Shaping a minibinder against Protein C10

The target is Protein C10 from Delphacidae, or possibly one domain of it: MAMSDSNVNFTVETAKAALTDILATLNNEENSTKLEEAKENVGNDMLKMMQYIFPLVVQIQMDVIKKYGFADNREGIIQFTQHIVAMEKEDPCIADLHSQLRAIFLPPVSIATAASL

The starting binder is a helical protein of 93 residues: SKEIEEYIKLLEKYVDELEEMVEGDDKLAKRIIRAARKAIRLLRRARSRARFRRLKKIAQKLLFLLYYLIRGGDPKKAAEVLEVVEEEVEAEQ

Co-folded model of the target and the binder:
Amino acid sequence: MAMSDSNVNFTVETAKAALTDILATLNNEENSTKLEEAKENVGNDMLKMMQYIFPLVVQIQMDVIKKYGFADNREGIIQFTQHIVAMEKEDPCIADLHSQLRAIFLPPVSIATAASL
Amino acid sequence: SKEIEEYIKLLEKYVDELEEMVEGDDKLAKRIIRAARKAIRLLRRARSRARFRRLKKIAQKLLFLLYYLIRGGDPKKAAEVLEVVEEEVEAEQ
Repeated sequence: MAMSDSNVNFTVETAKAALTDILATLNNEENSTKLEEAKENVGNDMLKMMQYIFPLVVQIQMDVIKKYGFADNREGIIQFTQHIVAMEKEDPCIADLHSQLRAIFLPPVSIATAASL
Repeated sequence: SKEIEEYIKLLEKYVDELEEMVEGDDKLAKRIIRAARKAIRLLRRARSRARFRRLKKIAQKLLFLLYYLIRGGDPKKAAEVLEVVEEEVEAEQ
């Protein structure tokens, strides 16, 4: 029998390792270069950002969570995210790590701009 | 126009993704999905450049909210933005 489903034995400690791994992978030389080049090509166009930047970040995340037993696909990302959202309610370290990850996707400037309208 | 169709396509994609992700009674997600579906209908009926420009701003905020929640964003921050967006959608109906 092949290995079991991605959410078996996913603990708070494994979640911390996975979030740390995602952040480190996003900040490594190869990916930070890819992200910087993509940002220059997109500029400040929100539609292009949604089309090009966000999928690149999602792909990096998918590559990492595979190592932690999640499927390398849309359902794996959803399941991973659901676990993190549940855990962050009760673990401040998970909440902090997840907040750092969100800062890459949704910077505070965008929230403040929308609120000021 | 081609730009209108791009916004509708992306809105529909992220609505489907958020809807599949939500458990039972996630009220915030349901509010965002309802607002996004209203925006899609308004976009399909837009006949002037001025109306499209207003709807485009609304669509961009909704795409941001949909993606933010799909990626596990902070519900309190999303709710703050959604209140503004819901009023904007209502004004365009």

The site includes the target's helical residues M46, L47, M50, F54, Q61, R74, H98, R102 and F105, and its loop residues N44, D45, L106, P107 and V109. All structures and effects on binding here are computed, not measured. Each step alters the working design, the best so far, beginning with a binder that has no reliable pose.

Would Y67->V, in the binder's third helix, be a gain or a loss for binding? The tyrosine has no dependable contacts yet. Neither one, by prediction, and Y67 stays. Valine settles against the target's M50, F54 and L106, but reaching this hydrophobic patch brings no clear advantage.

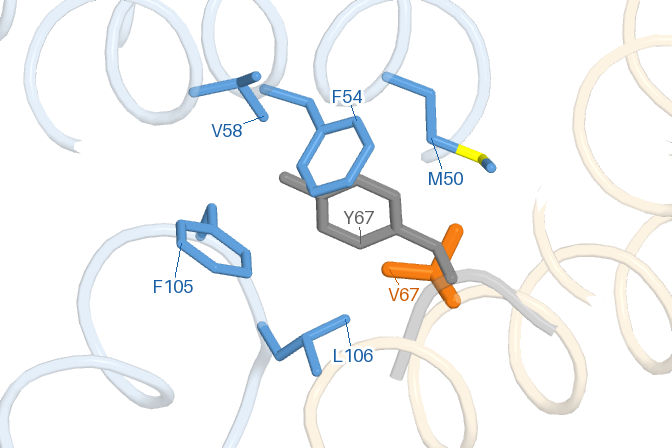
Y67->V near target M50, F54 and L106, with the old side chain gray, the new one orange and target residues blue. The close-ups each come from a single predicted structure, whose polar contacts are dashed; the text follows the consensus of the predictions, so the two can differ.

How does F64->Y, one helical turn away, stack up against the working design? This phenylalanine also lacks established contacts. Predicted binding is roughly level, so F64 remains. With the added hydroxyl, the pose is still uncertain.

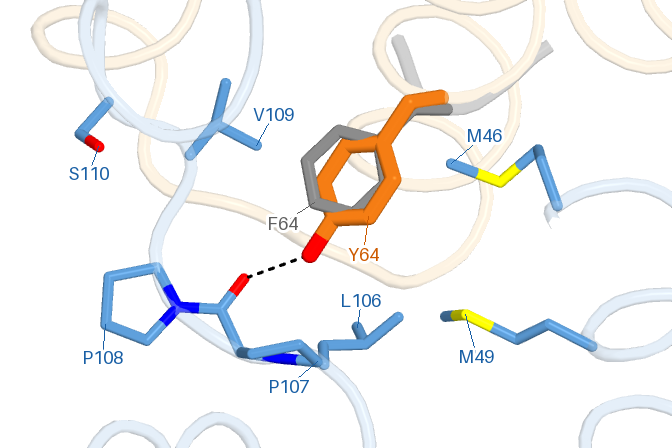
F64->Y near target M46, L106, P107 and V109.

What is Y14->L, in the binder's first helix, likely to do to binding? The tyrosine has no known partner. It is predicted to enhance it, and L14 joins the working design. A credible pose emerges with leucine against the target's L47, perhaps because a smaller aliphatic side chain fits where the ring does not.

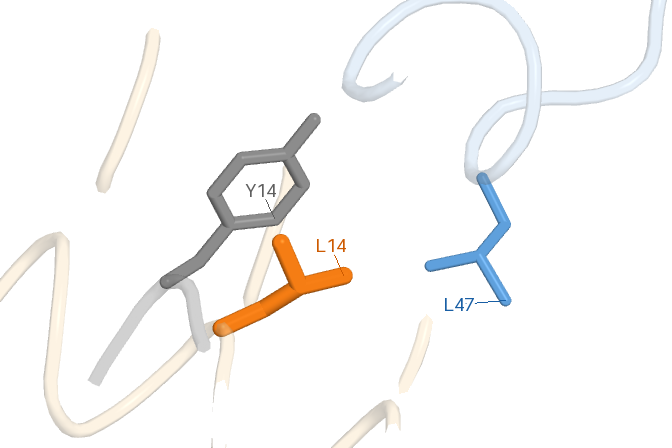
Y14->L near target L47, with the old binder laid onto the new pose.

How would E17->W change the interaction? The binder's glutamate, also in the first helix, grazes the target's R74. It would greatly weaken it in the model, so E17 stays. The pose becomes unreliable. Tryptophan adds bulk and removes a negative charge near an arginine, and either could matter.

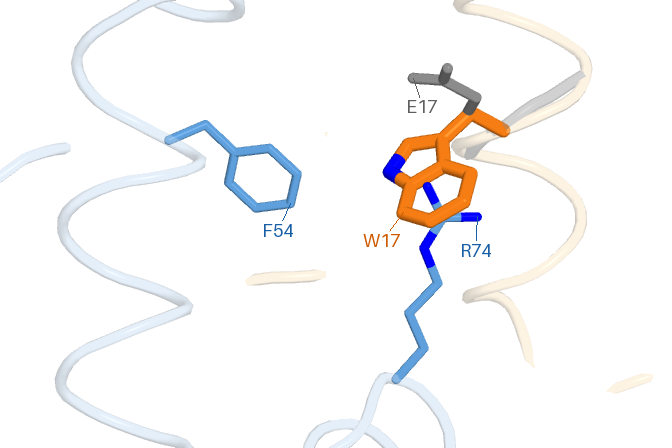
E17->W near target F54 and R74, overlaid on the earlier pose.

Should L63->R be a priority? This leucine in the binder's third helix rests on the target's M50. No, predicted binding falls sharply, and L63 stays. No dependable pose survives, plausibly because a charge is costly against a hydrophobic surface.

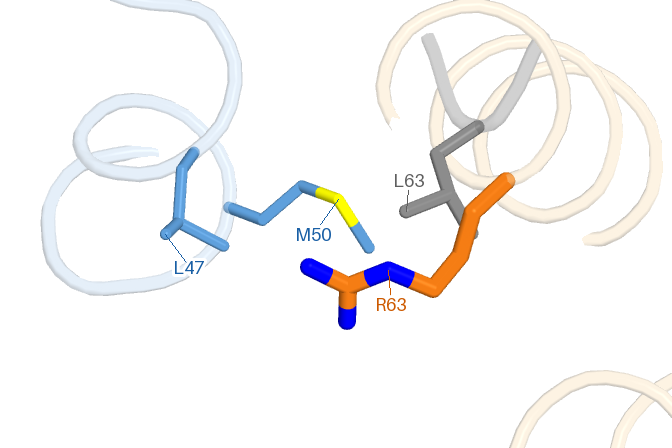
L63->R near target L47 and M50.

Would V81->Y be a gain or a loss? From the binder's fourth helix, valine contacts the target's V109, S110 and A114. A large predicted loss, so V81 remains. The model cannot place the variant convincingly, which suggests too little room for a ring here.

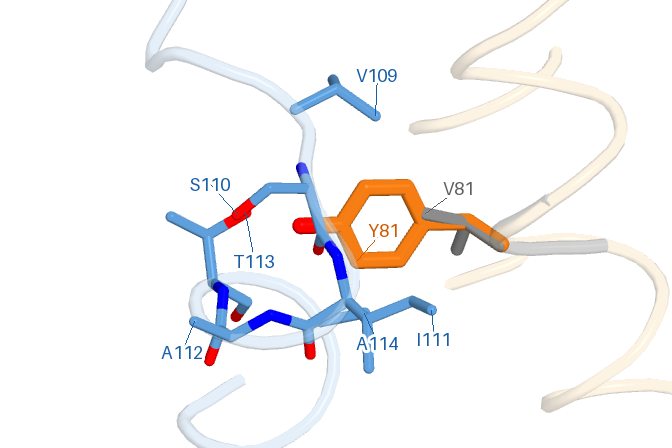
V81->Y near target V109, S110 and A114, overlaid on the earlier pose.

How does L63->Q compare with the working design? It replaces the binder leucine touching target M50 with a neutral amide. It is far behind in predicted binding and is dropped. The pose is again uncertain, so even uncharged polarity seems unwelcome here.

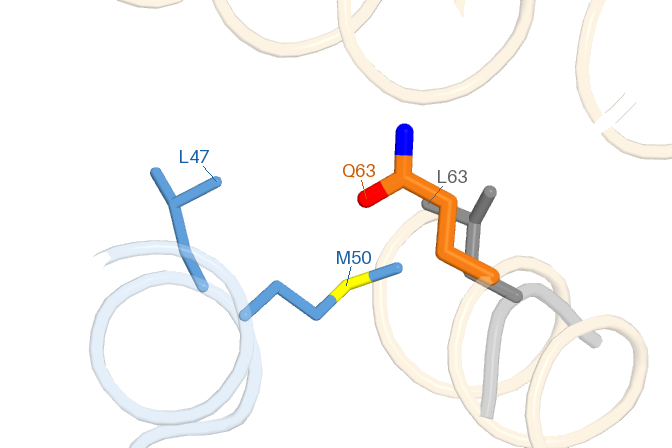
L63->Q near target L47 and M50.

What is L63->F likely to do? The binder's contact with target M50 now falls to an aromatic ring. It is expected to diminish binding greatly, and leucine stays. This variant also lacks a reliable pose. Taken together, the three replacements suggest that leucine's shape matters along with its hydrophobicity.

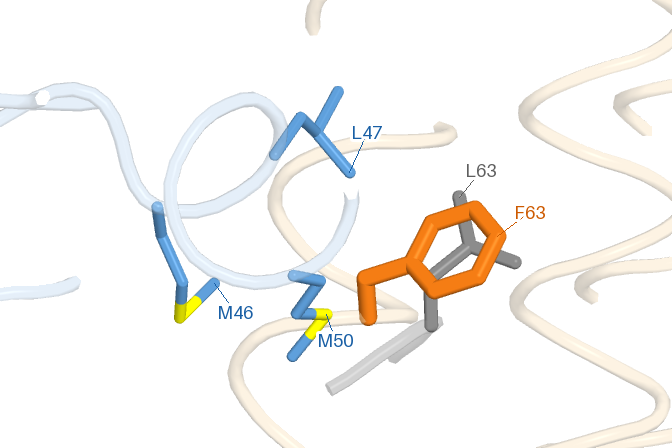
L63->F near target M46, L47 and M50.

How would L65->I, R71->Y and K77->Y together change the interaction? The binder's L65 and K77, in the third and fourth helices, brush target V109, while its R71 hydrogen-bonds to target Q61 and leans on F105. They would weaken it severely, by prediction, and none is kept. The pose loses credibility, but no single substitution can be blamed.

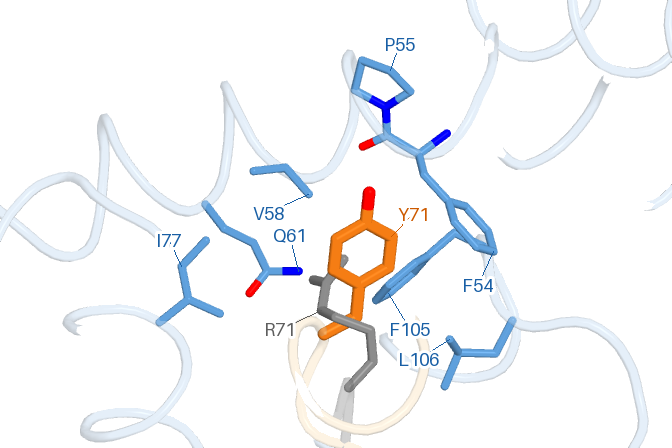
R71->Y near target F54, Q61 and F105.

Is I70->A worth prioritizing? This isoleucine in the binder's third helix makes only glancing contact with target T81. No, computed binding drops steeply, and I70 stays. So light a contact hardly explains the uncertain pose that follows; isoleucine may instead support the binder's own fold.

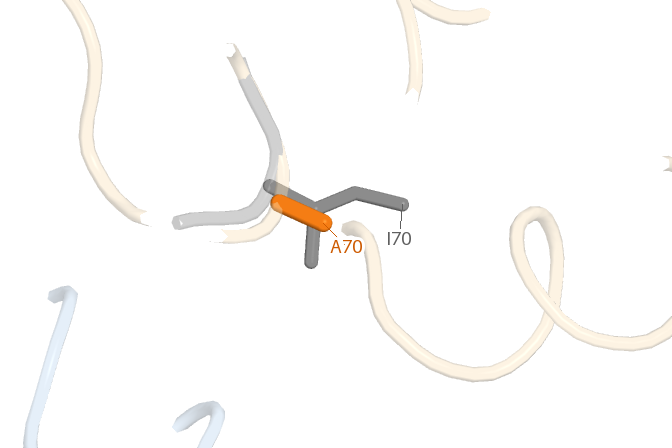
I70->A overlaid on the earlier pose, with no target residue close enough to draw.

Would R71->Q be a gain or a loss? The arginine, at the end of the binder's third helix, bonds to target Q61 and touches F105. A predicted gain, and Q71 is carried forward. Glutamine keeps both contacts, adds a backbone hydrogen bond with target H98 and packs against R102, as binder Y68 now does too. Removing a positive charge may ease the approach to that target arginine.

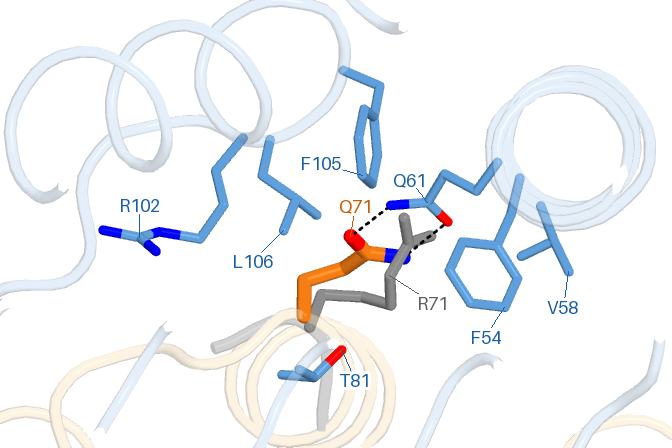
R71->Q near target Q61, R102 and F105.

How does L11->M stack up? The leucine, in the binder's first helix, lies against target L47. Modelled binding is about level, so L11 remains. Methionine makes the same contact, suggesting that either hydrophobic side chain serves.

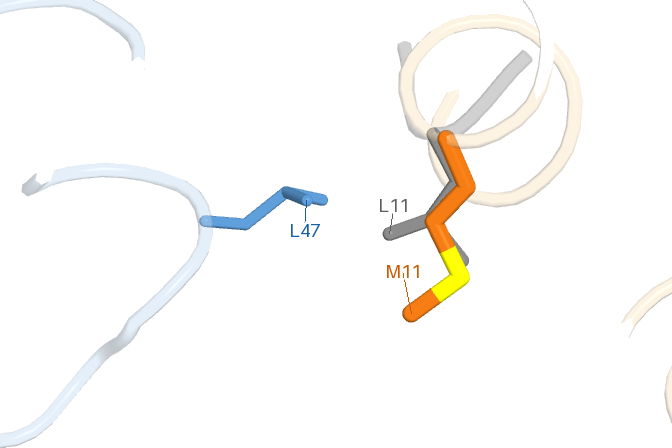
L11->M near target L47.

What is G73->F likely to do? The glycine sits in the loop after the binder's third helix, just reaching target R102. It is predicted to diminish binding heavily, and G73 stays. No trustworthy pose remains. The turn may need glycine's flexibility, or the ring may crowd the target.

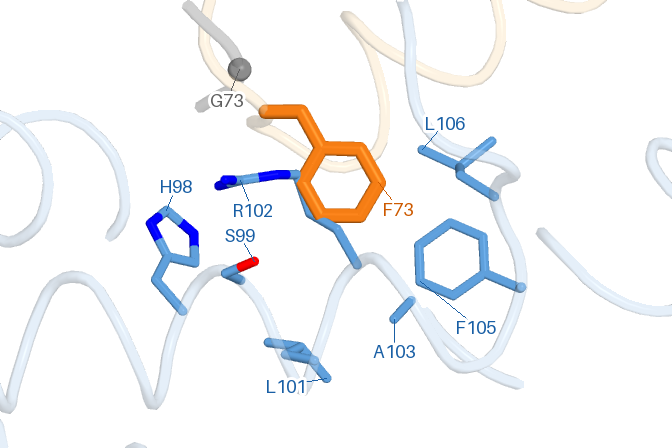
G73->F near target H98, R102 and F105, overlaid on the earlier pose.

How would E23->G, A50->K and Q60->N together change the interaction? The binder's loop residue E23 touches target I78 and hydrogen-bonds to Q82. In its third helix, A50 has no lasting contact and Q60 rests on target M46. They would strengthen it greatly in the model, and all three are kept. Neither G23 nor K50 holds a contact, but N60 hydrogen-bonds to the backbone of target N44 and M46 and packs against D45 and M46. Binder L63 shifts from target M50 to M46, binder M21 and F64 reach target I78 and L117 respectively, and binder Q71 loses its bond to target Q61. The shorter amide may suit this backbone, though the credit belongs to the set.

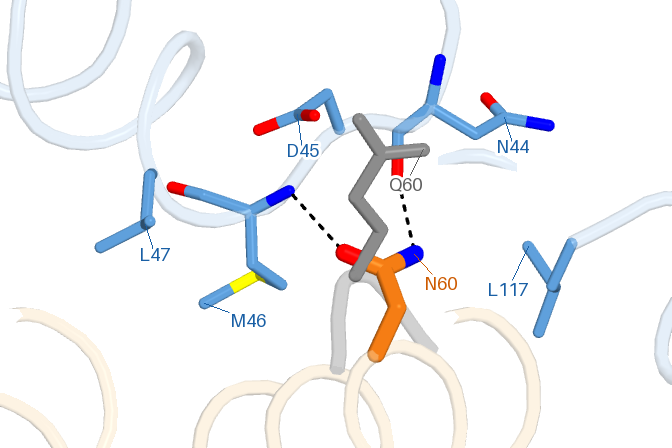
Q60->N near target N44, D45 and M46.

Should N60->R be a priority? The binder's asparagine holds those backbone bonds to target N44 and M46. No, predicted binding falls, and N60 stays. Arginine only skims target M46 and M50, and binder L63 and Y67 lose contact with M46. New contacts elsewhere, such as binder L10 with target Q51, apparently do not compensate. The long side chain probably cannot reproduce asparagine's close fit.

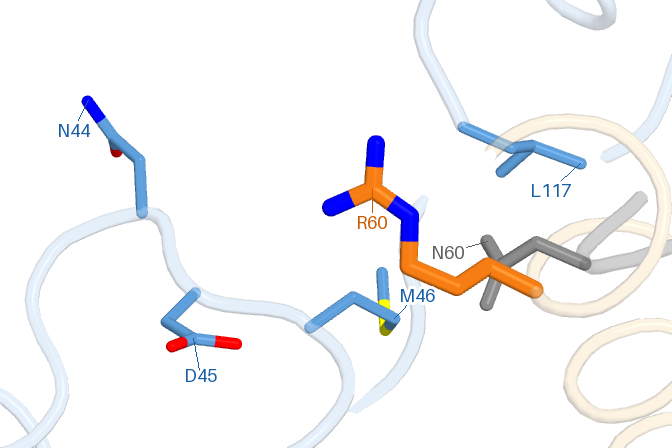
N60->R near target N44, D45 and M46.

Would K13->E be a gain or a loss? This lysine in the binder's first helix has no steady partner on the target. A predicted gain, so E13 is adopted. Glutamate has no partner either. Binder Y7 gains a hydrogen bond to target D45 and binder V81 packs against target V109, while binder N60 gives up its N44 bond and its packing on M46. The cause is unclear and may be an indirect effect of charge.

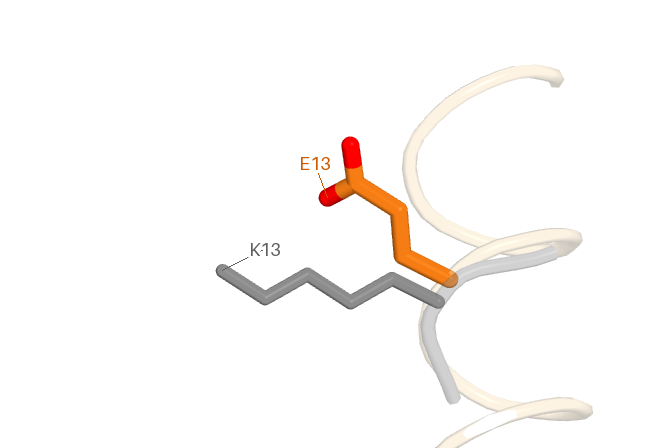
K13->E, with no target residue close enough to draw.

How does N60->F compare with the working design? The binder's asparagine now touches target D45 and bonds to the M46 backbone. It is far behind in predicted binding, and N60 stays. Phenylalanine packs against target M46 and L47 but cannot make a side-chain hydrogen bond. Binder Y7, L11 and L14 lose contacts with target D45, L47 and M46 respectively, so the ring may displace the first helix. As with arginine, a larger side chain seems to fit poorly.

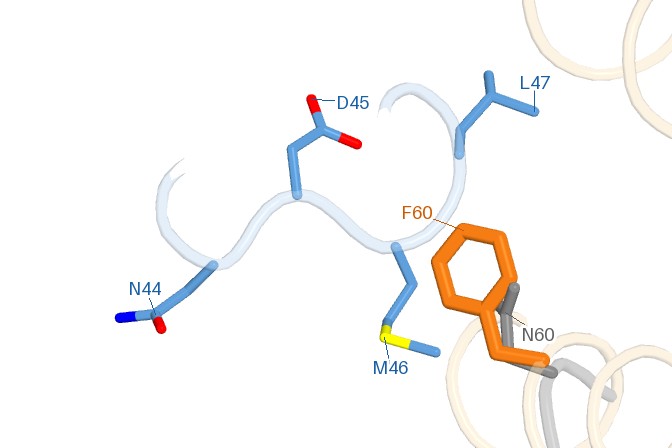
N60->F near target D45, M46 and L47.

The best design carries K13->E, Y14->L, E23->G, A50->K, Q60->N and R71->Q. It has a confidently modelled interface and is predicted to bind far better than the start: SKEIEEYIKLLEELVDELEEMVGGDDKLAKRIIRAARKAIRLLRRARSRKRFRRLKKIANKLLFLLYYLIQGGDPKKAAEVLEVVEEEVEAEQ

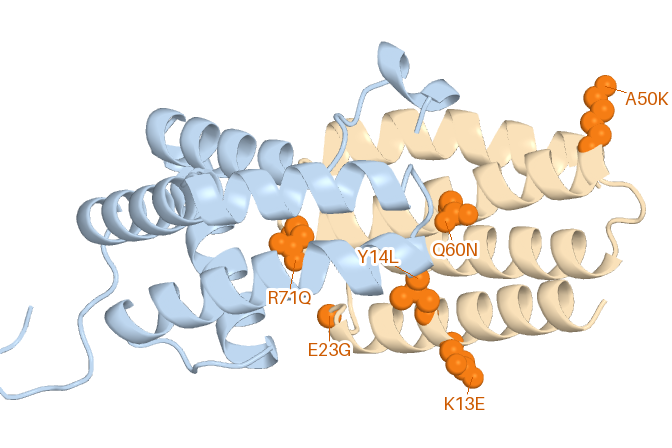
The final complex, with the target pale blue, the binder pale orange and the changed side chains as orange spheres.

The predictions favor a hydrophobic center that fits closely. Binder L10, L11 and L14 cover target L47, while binder L14, L63, F64 and Y67 surround target M46, with Y67 extending to M50, F54 and L106. Leucine is preferred at 14 and 63, methionine is tolerated at 11, and compact valine suits 81, against target V109, S110 and A114.

Around this center, they favor well-placed polar groups: binder Y7 bonding to target D45, a short amide at 60 reaching the target's M46 backbone, glutamate at 17 forming a salt bridge with target R74, and neutral glutamine at 71 beside target H98 and F105. Away from direct contact, glutamate is favored over lysine at binder position 13. The changes to avoid, by these predictions, are aromatic rings at binder positions 17, 60, 63, 73 and 81, arginine at 60, polar side chains at 63, and trimming I70 to alanine.